The target is a DUF1801 domain-containing protein from Ideonella alba: MAERLDALICEAVPGVSKAVRWNSPMYGIPGQGWFVSFHIFTGFVKLTFFKGTSLRPPPPGGSAQEARWINLVEGALDEEQVLAWIRQAAALPGWGKF

The starting design is a 92-residue helical minibinder: QSPLEEAYDEIERRAEEAGGPAEFTYEEALDIVEEAIEGLPAEFRASFRRHWEAAKRQSRGEGLEGVLHDLFLLIIDYAEAQYERRARRRRQ

Folding the sequences together gives this model.
């Protein structure tokens, strides 16, 4: 799962910047900020968009913050939807401009 | 390093040292996060308590991994809140 998510993100955003902070791979664009991360849980991967409230449709998971997420179970990855979210997020301001 | 980042490091350290959930529990991790929120500047406490409670509801059943991920998002949100506050001050 994680390797596939990395491939989708890199395909959607050629030359994307990567970092690992707080056990979470993070992806971003210099001057714009970080737009997506994921974290490996037992039994699923949580894909988090830092400004997820601006995505359409908004990812189903969220709290009182702007972040929204989806828990991705092996074998149930909707790559077309995930790619669409990545492209939207990469076109918007992110978190932590660098 | 903010109190939230210190809490993250402490939870990781205790989880690693304990050798398993029986020696360092989900409830102990919650206590650490909640104490860290009370250590924030007063202007942030109420909003971050609400963010935390909402995050806990969404991550119910995700155990210690869920606590760390929720805390990661609080760290992200706090850093942005501080940046935005400093930016407003410079404009005023």
């Amino acid at each position: 799962m994680a390797e596939r998510l990395d491939a989708l993100i890199c395909e959607a955003v050629p030359g994307v910047s990567k970092a690992v902070r707080w056990n979470s791979p993070m992806y971003g664009i210099p001057g714009q900020g970080w737009f997506v991360s994921f974290h490996i849980f037992t039994g699923f991967v949580k894909l988090t968009f830092f400004k997820g409230t601006s995505l359409r449709p908004p990812p189903p998971g969220g709290s009182a913050q702007e972040a929204r997420w989806i828990n991705l179970v092996e074998g149930a990855l909707d790559e077309e939807q995930v790619l669409a979210w990545i492209r939207q997020a990469a076109a918007l301001p992110g978190w932590g401009k660098f | 390093q903010s109190p939230l980042e210190e809490a993250y490091d402490e939870i990781e350290r205790r989880a690693e040292e304990a050798g398993g959930p029986a020696e360092f529990t989900y409830e102990e991790a919650l206590d650490i996060v909640e104490e860290a929120i009370e250590g924030l500047p007063a202007e942030f406490r109420a909003s971050f308590r609400r963010h935390w409670e909402a995050a806990k509801r969404q991550s119910r059943g995700e155990g210690l991994e869920g606590v760390l991920h929720d805390l990661f998002l609080l760290i992200i949100d706090y850093a942005e809140a501080q940046y935005e506050r400093r930016a407003r001050r410079r404009r005023q």

The site spans several strands and their neighbouring loops. The target's Trp22, Phe41, Phe50, Trp69 and Trp95 make it richly aromatic, while its Lys46 and Lys51 add charge. The binder lays helix 4 across this surface, with helices 1 and 3 touching the edges. All structures and binding effects here are computed, not measured. Each mutant builds on the best design so far, and replacements are always in the binder.

Gly66 grazes the target's Phe41, and Ile76 rests against its Phe50 and Trp95. Can Gly66→Leu with Ile76→Phe be regarded as beneficial for engaging the target?

Prediction: No, it is highly detrimental. No reliable bound arrangement emerges. Both replacements add bulk, which may keep helix 4 from settling.

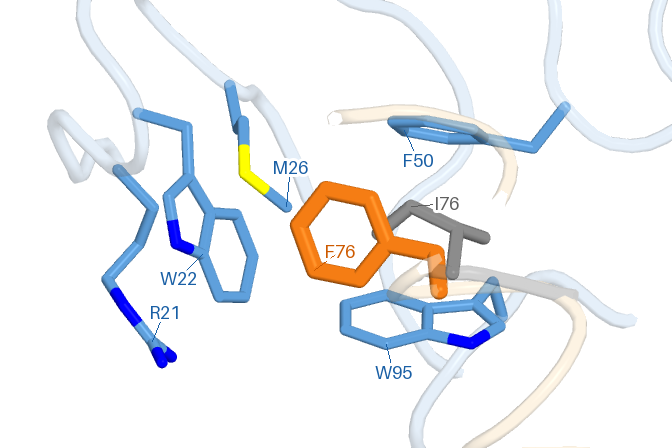
Ile76→Phe overlaid on the earlier pose, with the old side chain gray, the new one orange, and target Trp22, Phe50 and Trp95 blue. Dashes in these pictures mark polar contacts in a single prediction; the text counts only contacts that most of the models share.

The binder's loop residue Glu62 touches target Phe41 and Phe44, forms a salt bridge with Lys46 and hydrogen-bonds to Asn71. On helix 4, Ala79 just reaches target Trp95. Would Glu62→Gly with Ala79→Ser tighten or loosen the grip?

Prediction: Loosen it. Ser79 gains a hydrogen bond to target Trp95, but the new glycine makes no lasting contact. Losing the glutamate's charge pairing and packing probably outweighs the gain.

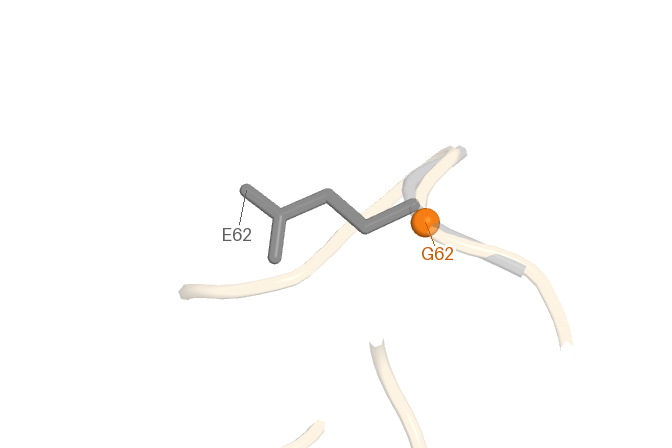
Glu62→Gly, with the old binder overlaid on the new pose and no target residue near enough to draw.

Glu5 on helix 1 and Ile75 on helix 4 both touch target Trp22, while Gln58 on helix 3 meets target Gly62 and Trp69. Do Glu5→Asp, Gln58→Asn and Ile75→Asn favour binding or disfavour it?

Prediction: They strongly disfavour it. The binder cannot be placed with confidence. Shortening two side chains and making a third polar may strip packing from both tryptophans.

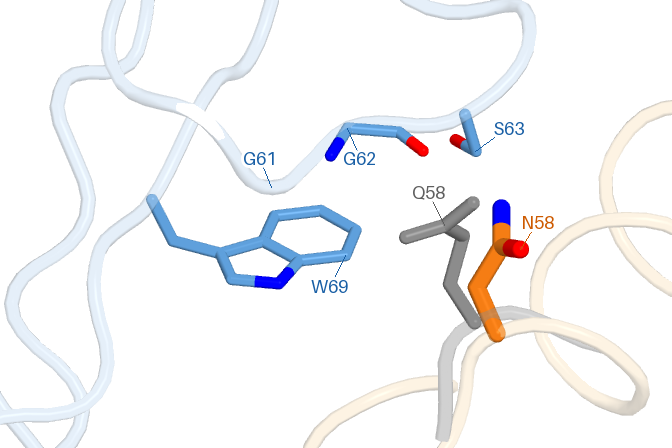
Gln58→Asn overlaid on the earlier pose, near target Gly62, Ser63 and Trp69.

Along helix 4, Glu65 touches target Phe41 and hydrogen-bonds to the Thr42 backbone, and Glu80 pairs with target Lys51. Does the binder attach better after Glu65→Thr and Glu80→Trp, together with Glu5→Asp beside target Trp22?

Prediction: No, it attaches far less well. There is no trustworthy complex to inspect, though giving up a salt bridge for a bulky ring is one plausible cost.

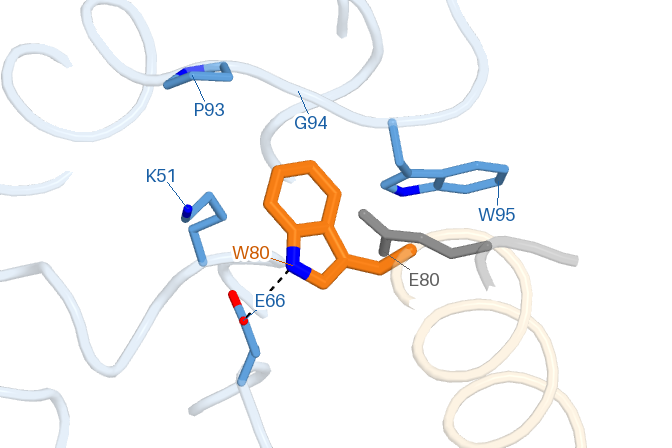
Glu80→Trp near target Lys51, Glu66 and Trp95.

The binder's Phe44, on helix 3, has no regular partner on the target. Can Phe44→Leu be considered beneficial alongside Gly66→Asp, next to target Phe41, and Ile76→Gln, against target Phe50 and Trp95?

Prediction: No, the set is very detrimental. No convincing binding mode appears, perhaps because polar groups must shed water to lie against these rings.

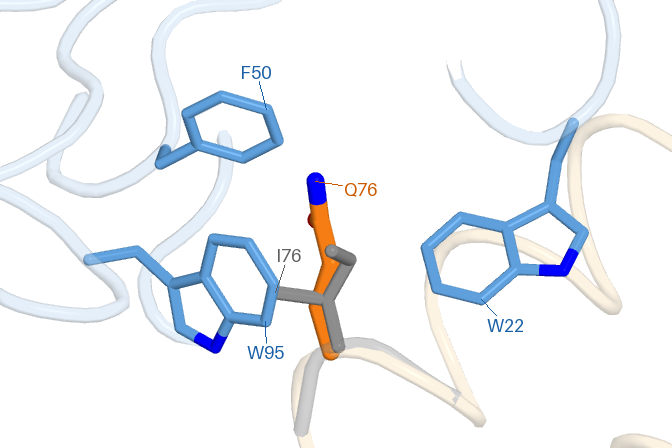
Ile76→Gln overlaid on the earlier pose, among target Trp22, Phe50 and Trp95.

Tyr8 on helix 1 leans on target Trp22, hydrogen-bonding to its backbone and to Asn23. Leu73 on helix 4 covers target Thr48, Ala67 and Trp69. Would Tyr8→Phe and Leu73→Ile, again with Ile76→Gln, tighten or loosen the grip?

Prediction: Loosen it greatly. The binder's placement becomes uncertain. Phenylalanine lacks tyrosine's hydrogen-bonding hydroxyl, but that loss cannot be separated from the changes on helix 4.

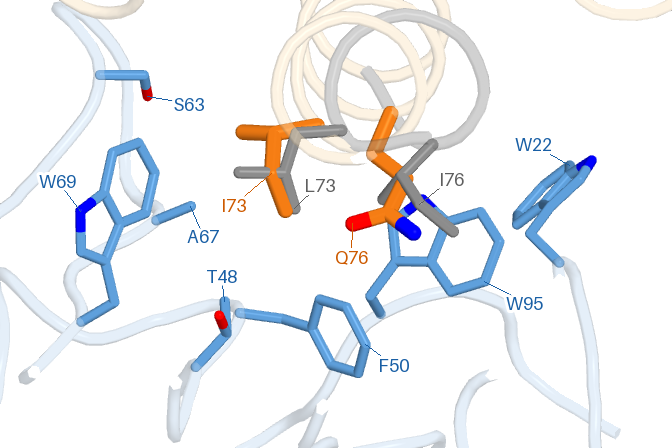
Leu73→Ile and Ile76→Gln with target Thr48, Phe50, Trp69 and Trp95.

Glu12 on helix 1 hydrogen-bonds to target Asn23, and Ile76 still sits on target Phe50 and Trp95. Does Glu12→Gln with Ile76→Leu favour binding or disfavour it?

Prediction: Favours it, and both are carried forward. Gln12 keeps the hydrogen bond. Leu76 retains both aromatic partners, reaches target Trp22 and adds a backbone hydrogen bond to Trp95. Branching farther from the backbone may help leucine fit among the rings.

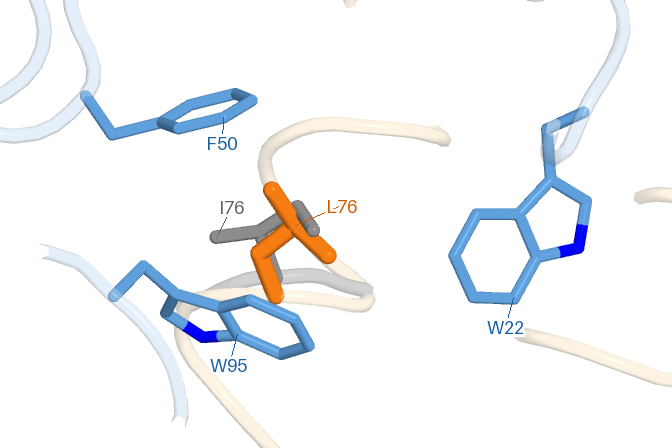
Ile76→Leu among target Trp22, Phe50 and Trp95.

On helix 4, His69 contacts target Phe41 and Lys46 and hydrogen-bonds to Thr48, while Asp77 brushes target Gln65. After His69→Phe and Asp77→Ser, does the binder attach better than before?

Prediction: Yes, it attaches better, and this becomes the best design so far. Phe69 gives up the hydrogen bond but nestles against target His39, Phe41, Lys46, Thr48 and Trp69. Ser77 remains marginal, so the nonpolar ring is the likelier source of the gain.

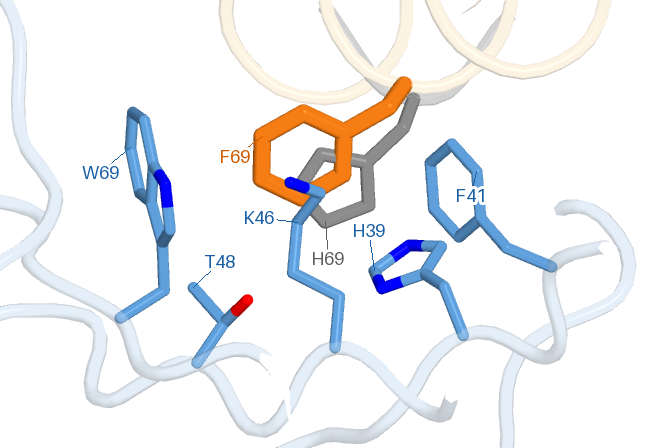
His69→Phe with target His39, Phe41, Lys46, Thr48 and Trp69.

Ala55 on helix 3 skims target Ser63, while Glu62 and Glu80 form salt bridges with target Lys46 and Lys51. Can Ala55→Val, Glu62→Asp and Glu80→Asp be regarded as beneficial?

Prediction: No, they are severely detrimental. No dependable complex forms. Aspartate keeps the charge but may fall short of the lysines, and valine could also crowd the target's loop.

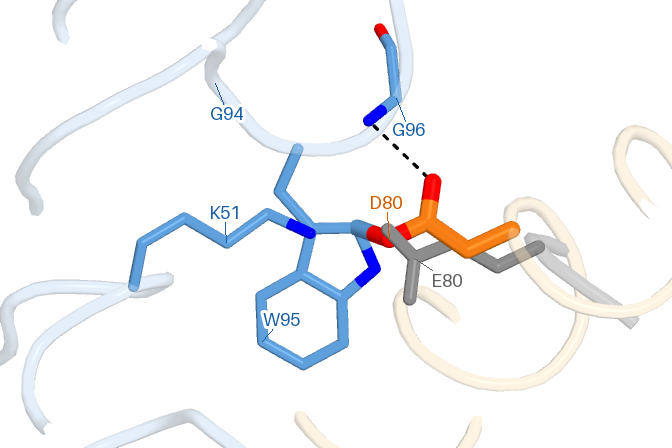
Glu80→Asp near target Lys51 and Trp95.

On helix 3, His51 touches target Gln65, and Gln58 now lies against target Gly62 and Ser63. Would His51→Lys with Gln58→Glu tighten or loosen the grip?

Prediction: Neither, likely, so the pair is not adopted here. The new lysine keeps histidine's contact. Glu58 adds a hydrogen bond to the backbone of target Gly62 and reaches Trp69, yet these extra contacts bring no clear benefit.

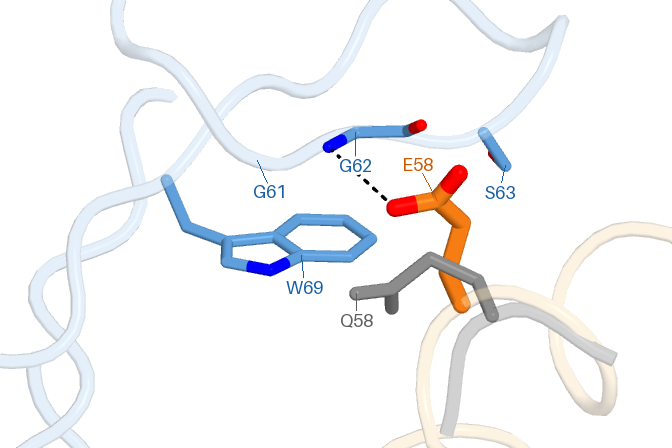
Gln58→Glu near target Gly62, Ser63 and Trp69.

Phe72 on helix 4 lies against target Trp22, His39 and Phe50, and Ala79 now rests on target Trp95. Does Phe72→Tyr with Ala79→Glu favour binding or disfavour it?

Prediction: Disfavours it. Tyr72 keeps those neighbours and adds target Ser24, while Glu79 trades Trp95 for a salt bridge with target Arg21. The contacts do not readily explain the decline, though burying a hydroxyl may be costly.

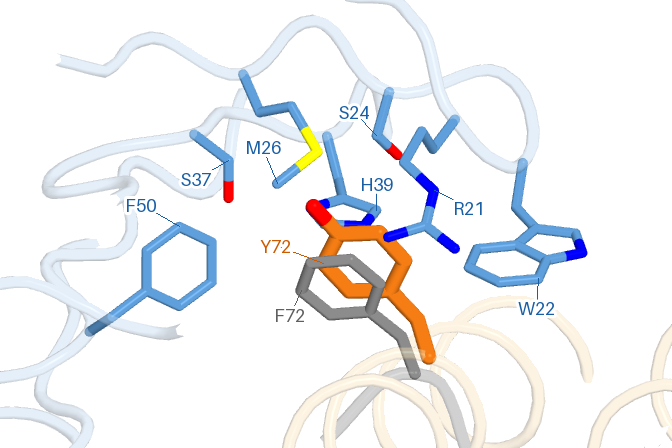
Phe72→Tyr with target Trp22, Ser24, His39 and Phe50.

Gln58 borders target Gly62 and Ser63, and Phe69 spans target His39, Phe41, Lys46, Thr48 and Trp69. Does the binder attach better after Gln58→Ser and Phe69→Leu?

Prediction: No, it attaches much less well. Ser58 hydrogen-bonds to target Trp69, but Leu69 loses touch with that residue and Thr48. This suggests that position 69 needs a ring's reach as well as hydrophobicity.

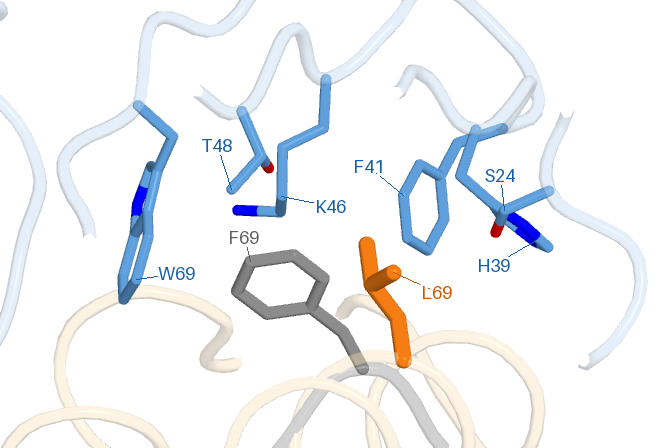
Phe69→Leu with target His39, Phe41, Lys46, Thr48 and Trp69.

Glu65 lies on target Phe41 and now hydrogen-bonds to both the backbone and side chain of Thr42. Leu73 contacts target Trp69. Can Glu65→Tyr with Leu73→Ser be counted as beneficial?

Prediction: No, it is strongly detrimental. The binder finds no credible position, plausibly because a polar anchor and a hydrophobic contact are disrupted together.

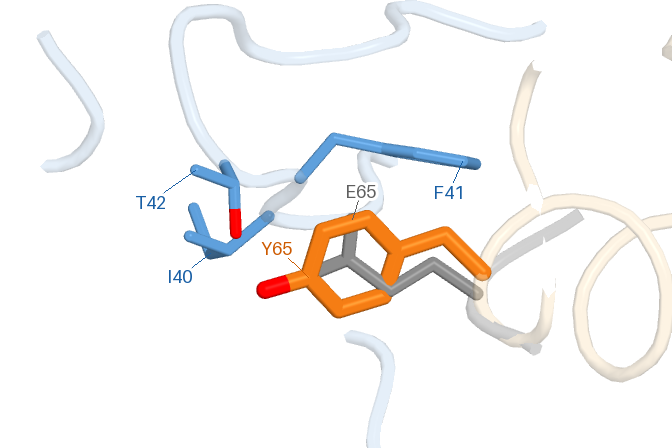
Glu65→Tyr overlaid on the earlier pose, near target Ile40, Phe41 and Thr42.

His51 touches target Gln65, which the binder's Ser77 scarcely reaches, and Gln58 meets target Gly62 and Ser63. Would His51→Lys, Gln58→Glu and Ser77→Asp tighten or loosen the grip?

Prediction: Tighten it, and all three are kept. The new lysine touches target Gln65, and Glu58 touches target Ser63. The restored Asp77 presses against Gln65 and hydrogen-bonds to it, and the binder's Leu73 backbone gains a bond to it too. Since the other two replacements were neutral as a pair, aspartate appears to make the difference in this setting.

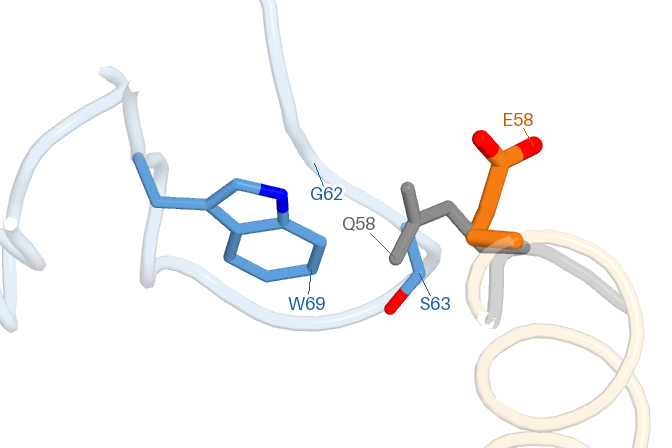
Gln58→Glu beside target Gly62, Ser63 and Trp69.

Tyr8 hydrogen-bonds to the backbone of target Trp22, Glu58 meets target Ser63, and Leu76 sits among target Trp22, Phe50 and Trp95. Do Tyr8→Trp, Glu58→Ser and Leu76→Phe favour binding or disfavour it?

Prediction: They sharply disfavour it. Trp8 touches target Trp22 and Asn23 without the hydrogen bond, Ser58 hardly makes contact, and Phe76 exchanges target Trp22 for Met26. Any of these could contribute.

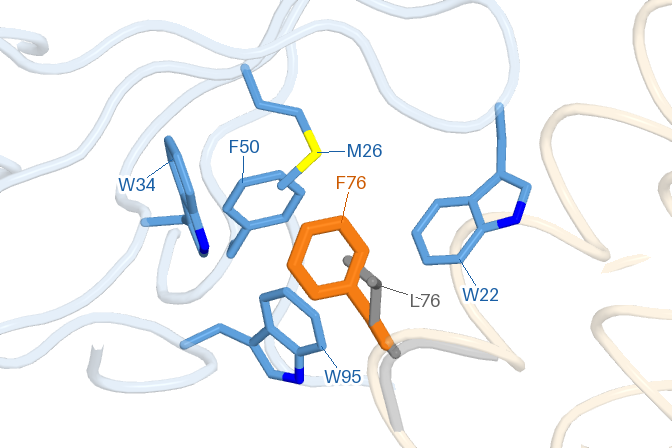
Leu76→Phe with target Trp22, Met26, Phe50 and Trp95.

The binder's Lys51 and Glu58 touch target Gln65 and Ser63 respectively, and Leu76 occupies its aromatic pocket. After Lys51→Thr, Glu58→Arg and Leu76→Lys, does the binder attach better?

Prediction: No, it attaches less well. Arg58 reaches target Trp69, but Thr51 only grazes target Gln65. Lys76 keeps target Phe50 and Trp95 while losing Trp22 and the backbone hydrogen bond, and its charge probably suits the pocket poorly.

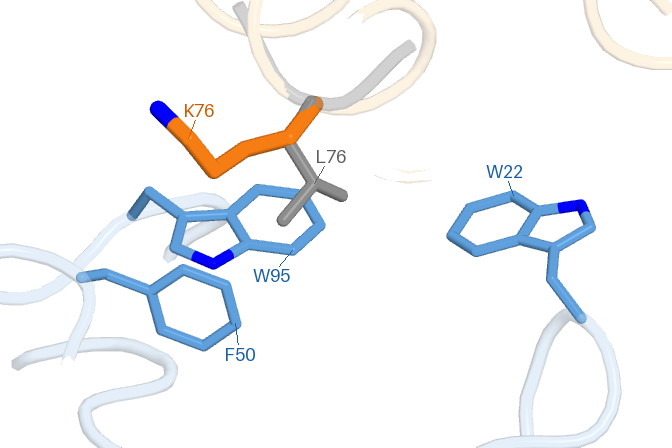
Leu76→Lys among target Trp22, Phe50 and Trp95.

The best design overall carries Glu12→Gln, His51→Lys, Gln58→Glu, His69→Phe and Ile76→Leu. Its interface is modelled with confidence, and it is predicted to bind far better than the start: QSPLEEAYDEIQRRAEEAGGPAEFTYEEALDIVEEAIEGLPAEFRASFRRKWEAAKRESRGEGLEGVLFDLFLLILDYAEAQYERRARRRRQ

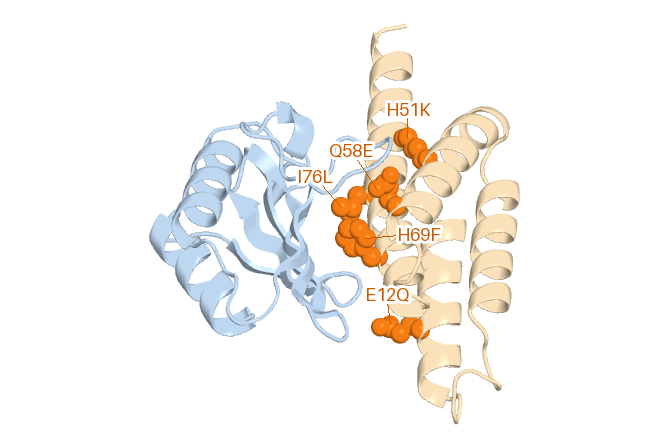
The final complex, with the target pale blue, the binder pale orange and side chains that differ from the start as orange spheres.

For this target, the predictions favour a closely fitted hydrophobic face on helix 4. That means an aromatic Phe69 reaching target Thr48 and Trp69, an aliphatic Leu76 among target Trp22, Phe50 and Trp95, and nonpolar Phe72, Leu73 and Ile75 between them on the binder.

Around that face, they favour polar anchors: Glu62 and Glu80 for the target's lysines, Glu65 for its Thr42, Asp77 for its Gln65 and Tyr8 for its Trp22 backbone. Binder position 51 accepts histidine or lysine, and 58 glutamine or glutamate.

Because replacements came in groups, individual warnings are tentative. Still, the predictions argue against shortening the acidic anchors or residue 58, enlarging Gly66, making the hydrophobic face polar, and putting phenylalanine at position 76.